# Nanobody variants against bacterial ribosomal protein uL18

The target is bacterial large ribosomal subunit protein uL18: MSQIDKASRRQKIKDRSRVKVHGTMAKPRLCVYRSLSQIYAQLIDDDNGKTIMAVSSMSKENKALEGTKSEVCTVVGKQLAEMALAKGITTVVFDRNGFRYHGRLKALAEGAREAGLVF

The starting nanobody, numbered sequentially along the chain, is: EVQLVESGGGLVKPGGSLRLSCAASGFTFSIYAMAWFRQAPGKEREFVSAILSSGYADYADSVKGRFTISRDNAKNSLYLQMNSLRAEDTAVYYCAAPVKKRYGRGYQYWGQGTLVTVSS

Every structure here, and every gain, loss or lack of change, is computed rather than measured.

1. Once Ala35→Met + Asp58→Val is made, the binder is predicted to grip the target far more loosely than the starting design does. Binder Ala35, in CDR1, rests on target Ala86, while Asp58, in CDR2, lies against target Met83 and forms a salt bridge with Lys87. The variant cannot be placed reliably. Methionine may crowd a close contact, and valine cannot pair with a charge, so either could be responsible.

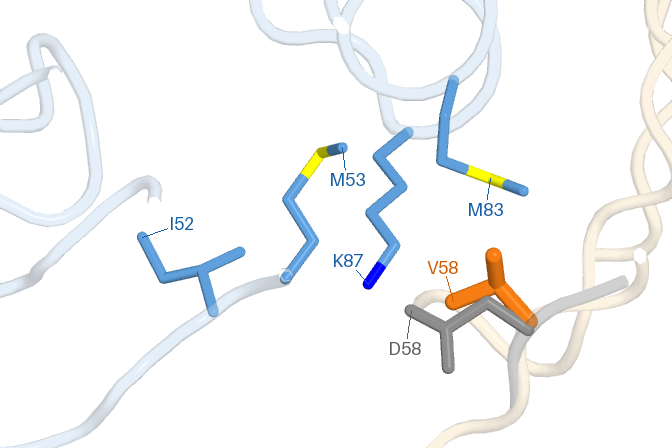
Asp58→Val, laid onto the earlier pose near target Met83 and Lys87, with the old side chain gray, the new one orange and target residues blue. Throughout, dashed lines are the polar contacts of just the one model drawn; the discussion ignores those that don't recur across predictions.

2. The modelled interaction between the target and the Ser53→Tyr + Ala57→Ile variant suffers badly. In the binder's CDR2, Ser53 hydrogen-bonds to target Glu82 through both backbone and side chain, whereas Ala57 only grazes target Met83. No dependable complex emerges. Tyrosine keeps a hydroxyl but probably holds it too far out to stand in for serine's.

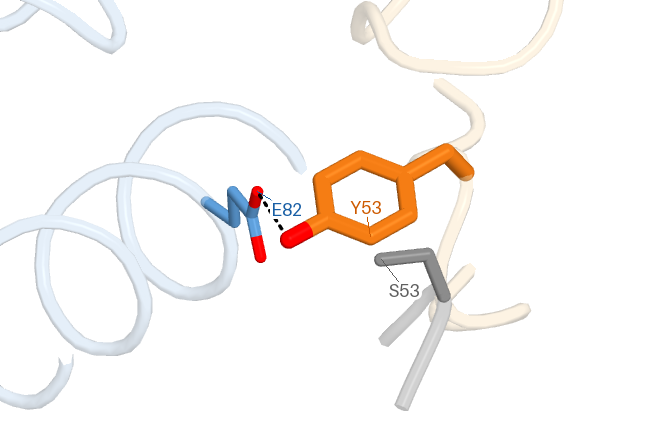
Ser53→Tyr beside target Glu82.

3. It would seem that Tyr107→Leu + Gln108→Leu leaves predicted affinity higher. Binder position 107, in CDR3, has no lasting target contact with either side chain. Position 108 trades a hydrogen bond to the backbone of target Ala86 for packing against Gly88. Binder Lys100 and Arg105 also gain contacts with target Gly116 and Val118, respectively, so the benefit may come from how the whole loop settles. This variant becomes the incumbent, the design on which further substitutions are made.

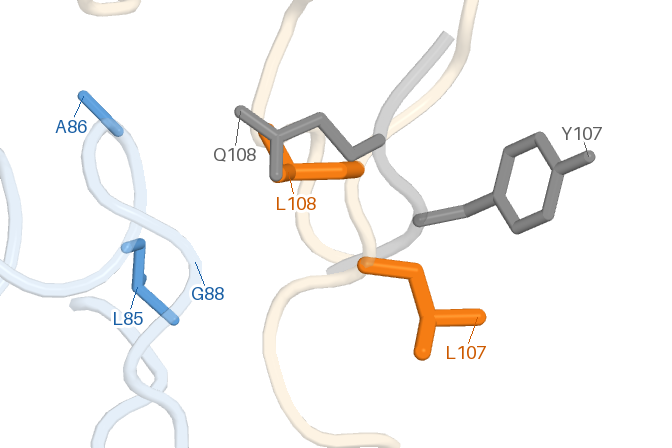
Tyr107→Leu + Gln108→Leu with target Leu85, Ala86 and Gly88.

4. With Tyr56→Leu + Lys100→Leu, the binder is expected to grip more tightly than the incumbent does. In CDR2, Leu56 keeps tyrosine's contact with target Glu61 and exchanges Met83 for Gln79. In CDR3, Leu100 gives up lysine's packing against target Ala115 and Gly116 and only brushes Leu85. Binder Leu108 gains target Ala86, but binder Ala33 and Ser53 lose their backbone hydrogen bonds to Glu82, and binder Ala50 leaves Met83. The contacts do not readily explain the gain. Both substitutions carry forward.

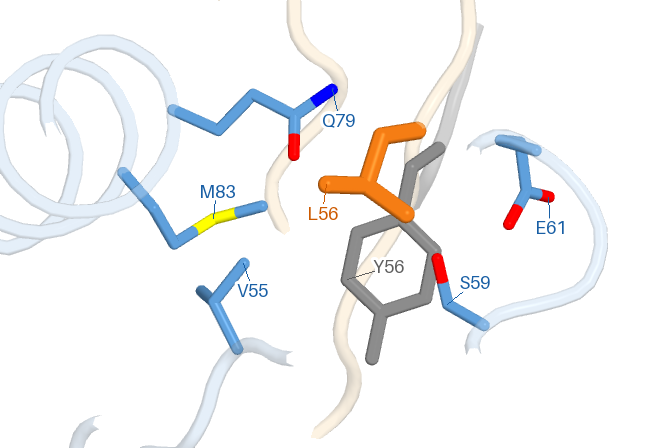
Tyr56→Leu among target Glu61, Gln79 and Met83.

5. The computed interaction with the Asp58→Phe + Leu100→Lys variant suffers greatly. Binder Phe58 still meets target Met83, but the salt bridge to Lys87 is gone, the pose shifts, and binder Ala35 and Leu108 come off target Ala86. Binder Lys100 reaches target Gly116 and the backbone of Arg113, and binder Ser53 bonds to Glu82 again. The lost charge pair and packing plausibly outweigh these additions.

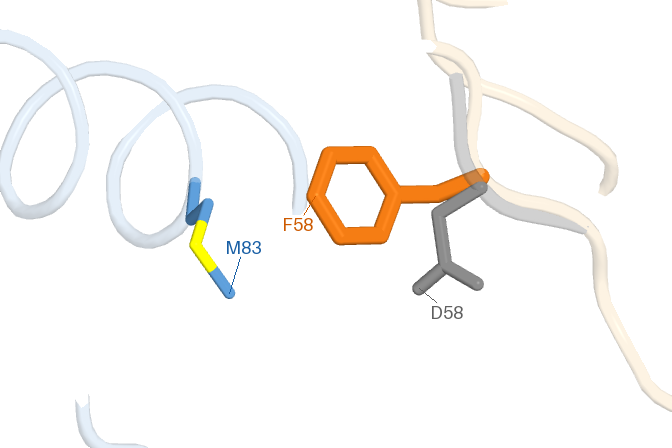
Asp58→Phe beside target Met83, with the old binder laid onto the new pose.

6. Ala33→Phe + Leu52→Phe appears to leave predicted affinity much lower. In the incumbent, Ala33 of CDR1 sits just within reach of target Glu82 and Ala86, and Leu52 of CDR2 fits against target Gln79, Glu82 and Met83. The variant has no trustworthy placement. Two new rings may be more than the space against this target helix can hold.

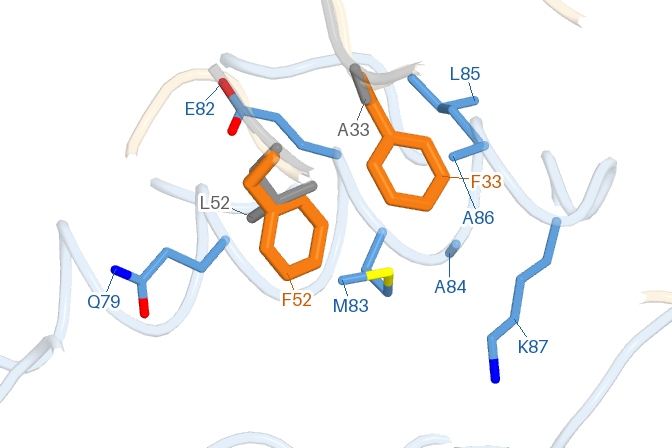
Ala33→Phe + Leu52→Phe, laid onto the earlier pose near target Gln79, Glu82, Met83 and Ala86.

7. Once Leu56→Asn + Pro98→Leu + Leu108→Gln is made, the predicted grip is far looser than the incumbent's. All three positions supply packing beforehand: Leu56 against target Glu61 and Gln79, Pro98 against target Leu85 and Ala86, and Leu108 against target Ala86 and Gly88. How the variant would sit is uncertain. Two leucines turn polar and CDR3 loses proline's backbone restraint, and these effects cannot be separated.

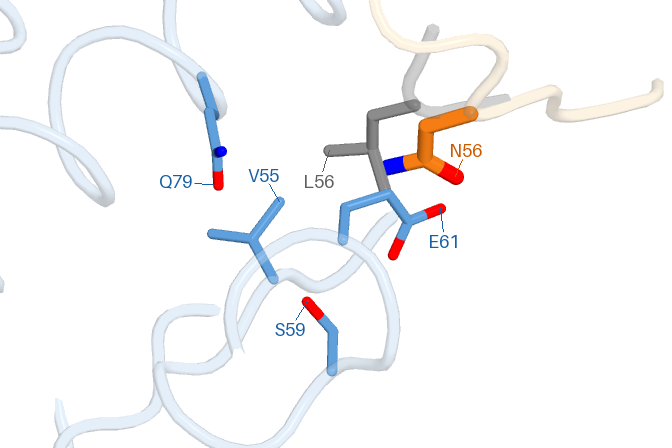
Leu56→Asn near target Val55, Ser59, Glu61 and Gln79.

8. The modelled interaction between the target and the Leu56→Tyr + Asp58→Phe + Lys101→Asp variant suffers severely, and no convincing pose is found. Binder Lys101 has no regular partner on the target, and tyrosine at 56 is already accommodated in the starting design. Suspicion therefore falls mainly on removing the salt bridge between binder Asp58 and target Lys87.

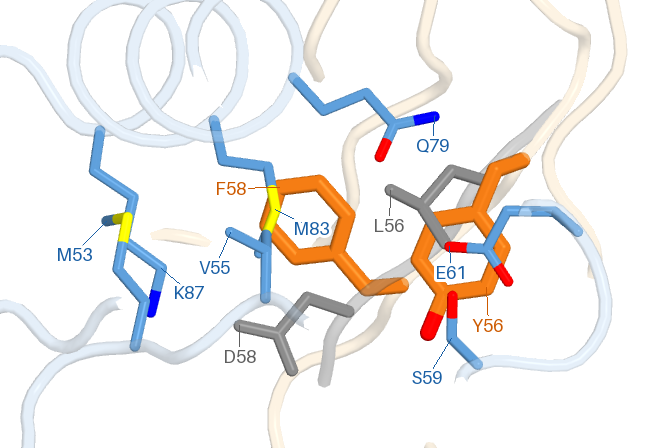
Leu56→Tyr + Asp58→Phe with target Glu61, Gln79, Met83 and Lys87.

9. It would seem that Asp58→Phe + Leu100→Lys + Arg102→Ser leaves computed affinity far lower. As in variant 5, the binder moves and Phe58 keeps target Met83 without pairing with Lys87. Binder Lys100 contacts target Gly116 and the backbone of Glu114, while binder Leu108 loses Ala86. Position 102 stays off the target throughout. A hydrophobic contact at 58 seems a poor replacement for the charge.

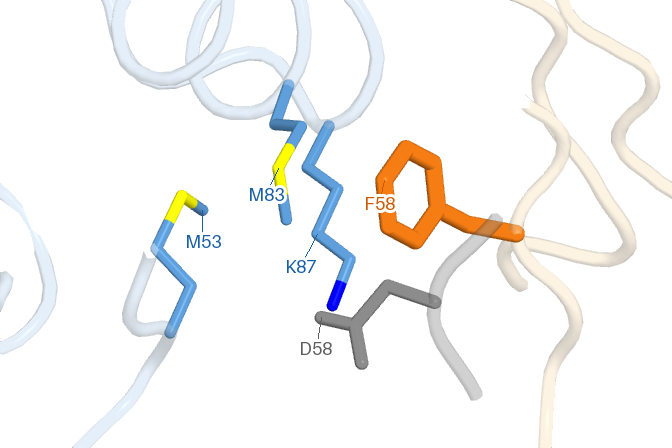
Asp58→Phe near target Met53, Met83 and Lys87.

10. With Ser53→Lys + Asp58→Phe + Pro98→Tyr, the binder is expected to hold the target far more loosely than the incumbent does. There is no reliable structure from which to read new contacts. Lysine at 53 could in principle pair with target Glu82, which serine only skims in the incumbent. However, the variant also removes the partner of target Lys87 and puts a large ring where proline meets target Leu85 and Ala86.

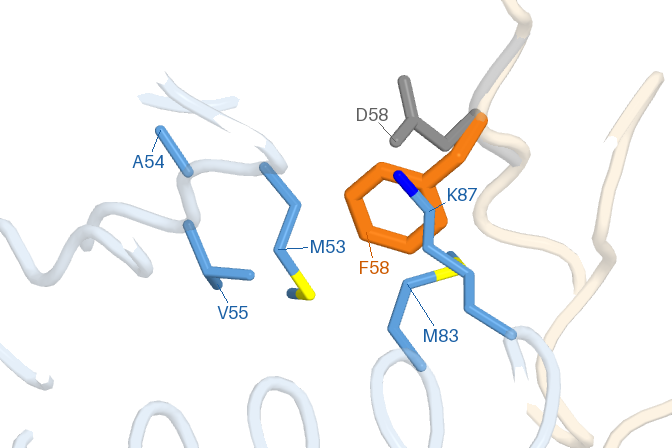
Asp58→Phe, laid onto the earlier pose near target Met53, Met83 and Lys87.

11. The predicted interaction with the Ser54→His + Gly106→Thr + Leu108→Ile variant suffers. Where serine hardly reaches target Gln79, binder His54 hydrogen-bonds to it and lies against both it and Glu61. In CDR3, however, neither Thr106 nor Ile108 holds a contact. Binder Leu56 and Val99 gain packing, while binder Ala35, Phe37 and Pro98 lose target Ala86, Lys87 and Leu85, respectively. Gains mostly at the edge of the site apparently fail to repay losses at its centre.

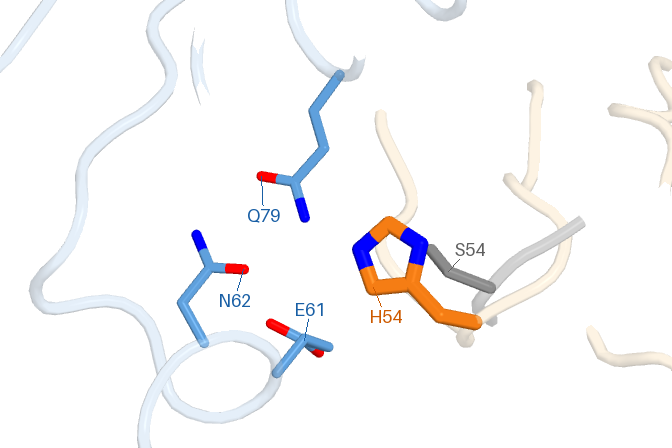
Ser54→His beside target Glu61, Asn62 and Gln79.

12. Asp58→Phe + Pro98→Phe appears to leave modelled affinity much lower, with no well-defined binding position. The incumbent uses Asp58 to pair with target Lys87 and Pro98 to cover target Leu85 and Ala86. Phenylalanine cannot supply the charge at the first site and is probably too bulky for the second.

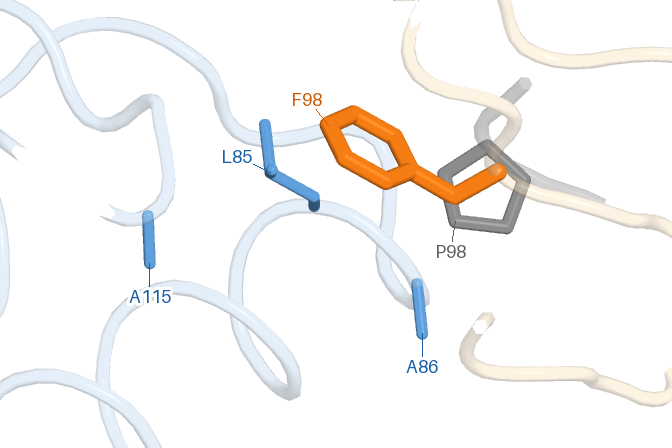
Pro98→Phe, laid onto the earlier pose near target Leu85, Ala86 and Ala115.

13. Once Leu52→Tyr + Ala57→Ile is made, the binder is predicted to grip more loosely than the incumbent does. Tyr52 keeps target Glu82 and Met83 but swaps Gln79 for Ala86, and Ile57 finds no lasting contact. In the shifted pose, binder Ser53 bonds to target Glu82 and binder Arg105 meets Val118. Meanwhile, binder Ala35 and Leu108 lose target Ala86, and binder Asp58 loses Met83. The larger ring may fit only by displacing its neighbours.

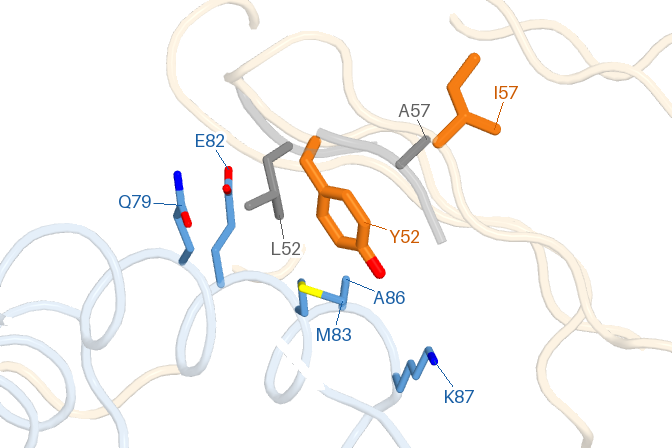
Leu52→Tyr + Ala57→Ile with target Gln79, Glu82, Met83 and Ala86.

14. The computed interaction between the target and the Ala35→Trp + Ser53→Tyr variant suffers heavily. Both original side chains are small and face the same target helix, with Ala35 against its Ala86 and Ser53 just reaching its Glu82. The variant settles into no credible complex, as might happen if the aromatic groups hold the binder away from that helix.

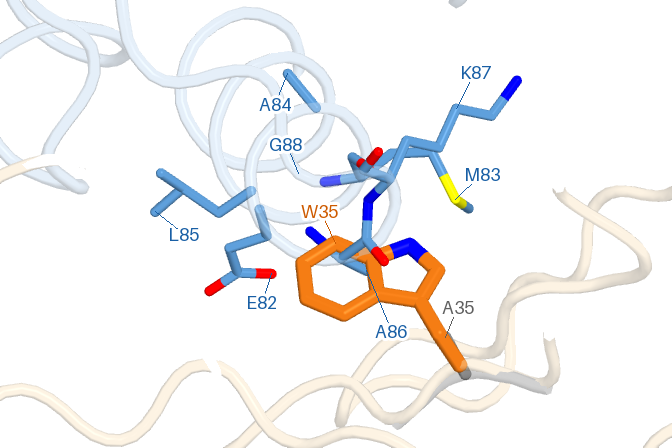
Ala35→Trp, laid onto the earlier pose along target Glu82 to Gly88.

15. It would seem that Leu100→Lys + Lys101→Asp + Arg102→Ser leaves predicted affinity higher. In place of leucine's glancing contact with target Leu85, binder Lys100 forms a salt bridge with target Glu114, hydrogen-bonds to its backbone and lies along Ala115 and Gly116. Binder Ser53 regains its bonds to target Glu82 and binder Arg105 returns to Val118, though binder Leu108 loses its packing. Positions 101 and 102 make no steady contact before or after, but removing their positive charges may help the loop position Lys100. All three substitutions enter the incumbent, and none can be credited alone.

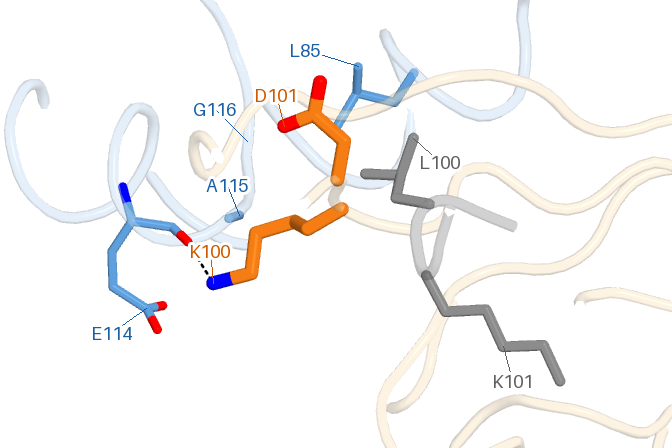
Leu100→Lys + Lys101→Asp with target Leu85, Glu114, Ala115 and Gly116.

16. With Ala35→Tyr + Ser53→Phe, the expected grip is far looser than the new incumbent's, and the binder's placement is unresolved. Phenylalanine removes the hydroxyl that bonds to target Glu82, while tyrosine adds a ring where a methyl group meets target Ala86. As in variant 14, crowding is a reasonable inference.

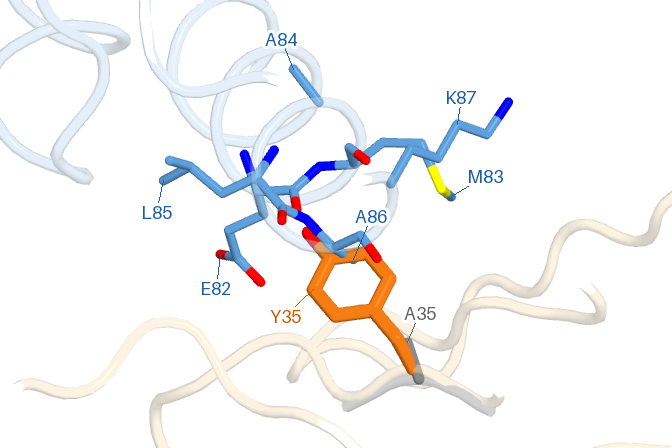
Ala35→Tyr, laid onto the earlier pose along target Glu82 to Lys87.

17. The modelled interaction with the Lys100→His + Arg105→Tyr variant suffers greatly. Neither new side chain engages the target, so the links to its Glu114, Ala115, Gly116 and Val118 disappear. The backbone hydrogen bond between binder Gly106 and target Gly116 goes too. Histidine, shorter than lysine and mostly uncharged, probably cannot sustain the salt bridge, although the tyrosine may also unsettle CDR3.

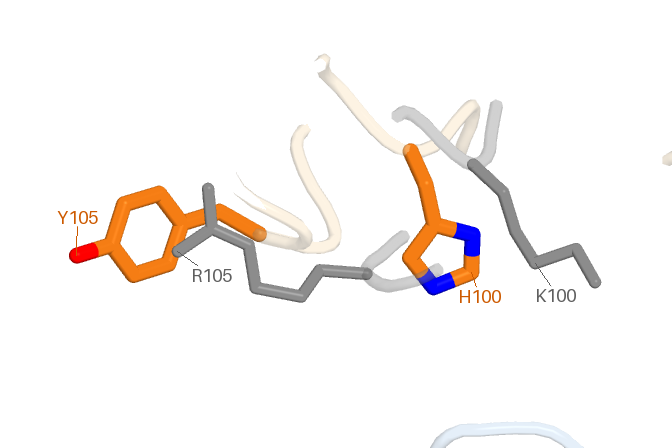
Lys100→His + Arg105→Tyr, with the old binder laid onto the new pose and no target residue close enough to draw.

18. Ser53→Lys + Pro98→Phe appears to leave computed affinity far lower. Despite its complementary charge, binder Lys53 scarcely reaches target Glu82 and makes none of serine's hydrogen bonds. Phe98 keeps target Leu85 but loses Ala86. Binder Ala33 and Ala35 also lose their packing, and the salt bridge from binder Lys100 to target Glu114 breaks. The added bulk seems to disturb the fit well beyond the substituted positions.

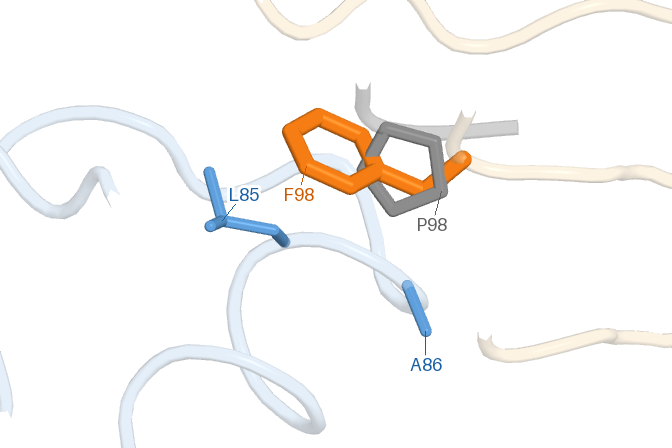
Pro98→Phe beside target Leu85 and Ala86.

The best design overall is variant 15: EVQLVESGGGLVKPGGSLRLSCAASGFTFSIYAMAWFRQAPGKEREFVSAILSSGLADYADSVKGRFTISRDNAKNSLYLQMNSLRAEDTAVYYCAAPVKDSYGRGLLYWGQGTLVTVSS

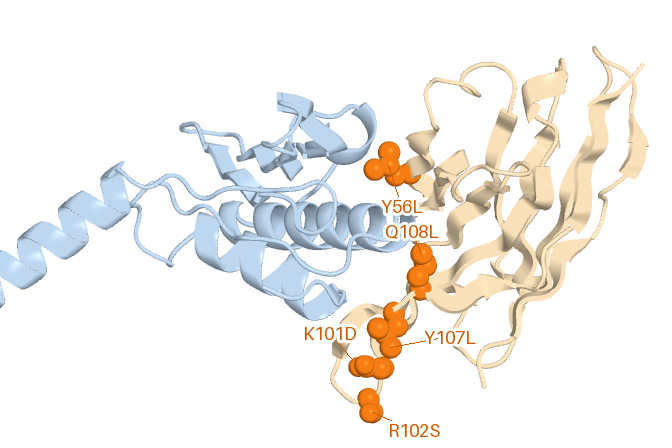
The whole final complex, with the target pale blue, the binder pale orange and side chains that differ from the start as orange spheres.

This design carries Tyr56→Leu + Lys101→Asp + Arg102→Ser + Tyr107→Leu + Gln108→Leu, with position 100 back at its original lysine. It is predicted to bind far better than the start, and its modelled interface is moderately confident. Of the changed residues only Leu56 keeps a steady target contact, so the CDR3 substitutions may act through loop shape or charge. Because every variant combines substitutions, preferences at single positions remain inferences.

The predictions favor compact binder side chains against the target helix from Gln79 to Lys87. Ala33 and Ala35 provide close packing, Ser53 a short hydrogen-bond donor for target Glu82, and Pro98 a snug cover for target Leu85 and Ala86. Leucine suits binder positions 52 and 56. Position 58 appears to need an acidic group for target Lys87, which also rests against the binder's framework Phe37 and Phe47, neither of them varied here. On the neighbouring target stretch from Glu114 to Val118, the favored binder has a long, positive Lys100 for Glu114, Arg105 against Val118, and Gly106 bonded to the backbone of Gly116, although leucine at 100 is tolerated in one improved variant.

The predictions disfavor bulky replacements at binder positions 33, 35, 53 and 98, aromatic rings at 52, and hydrophobic replacements for Asp58. They favor keeping the close fit and the charge pair at the central helix while adjusting position 56 and the CDR3 residues around those that touch the target.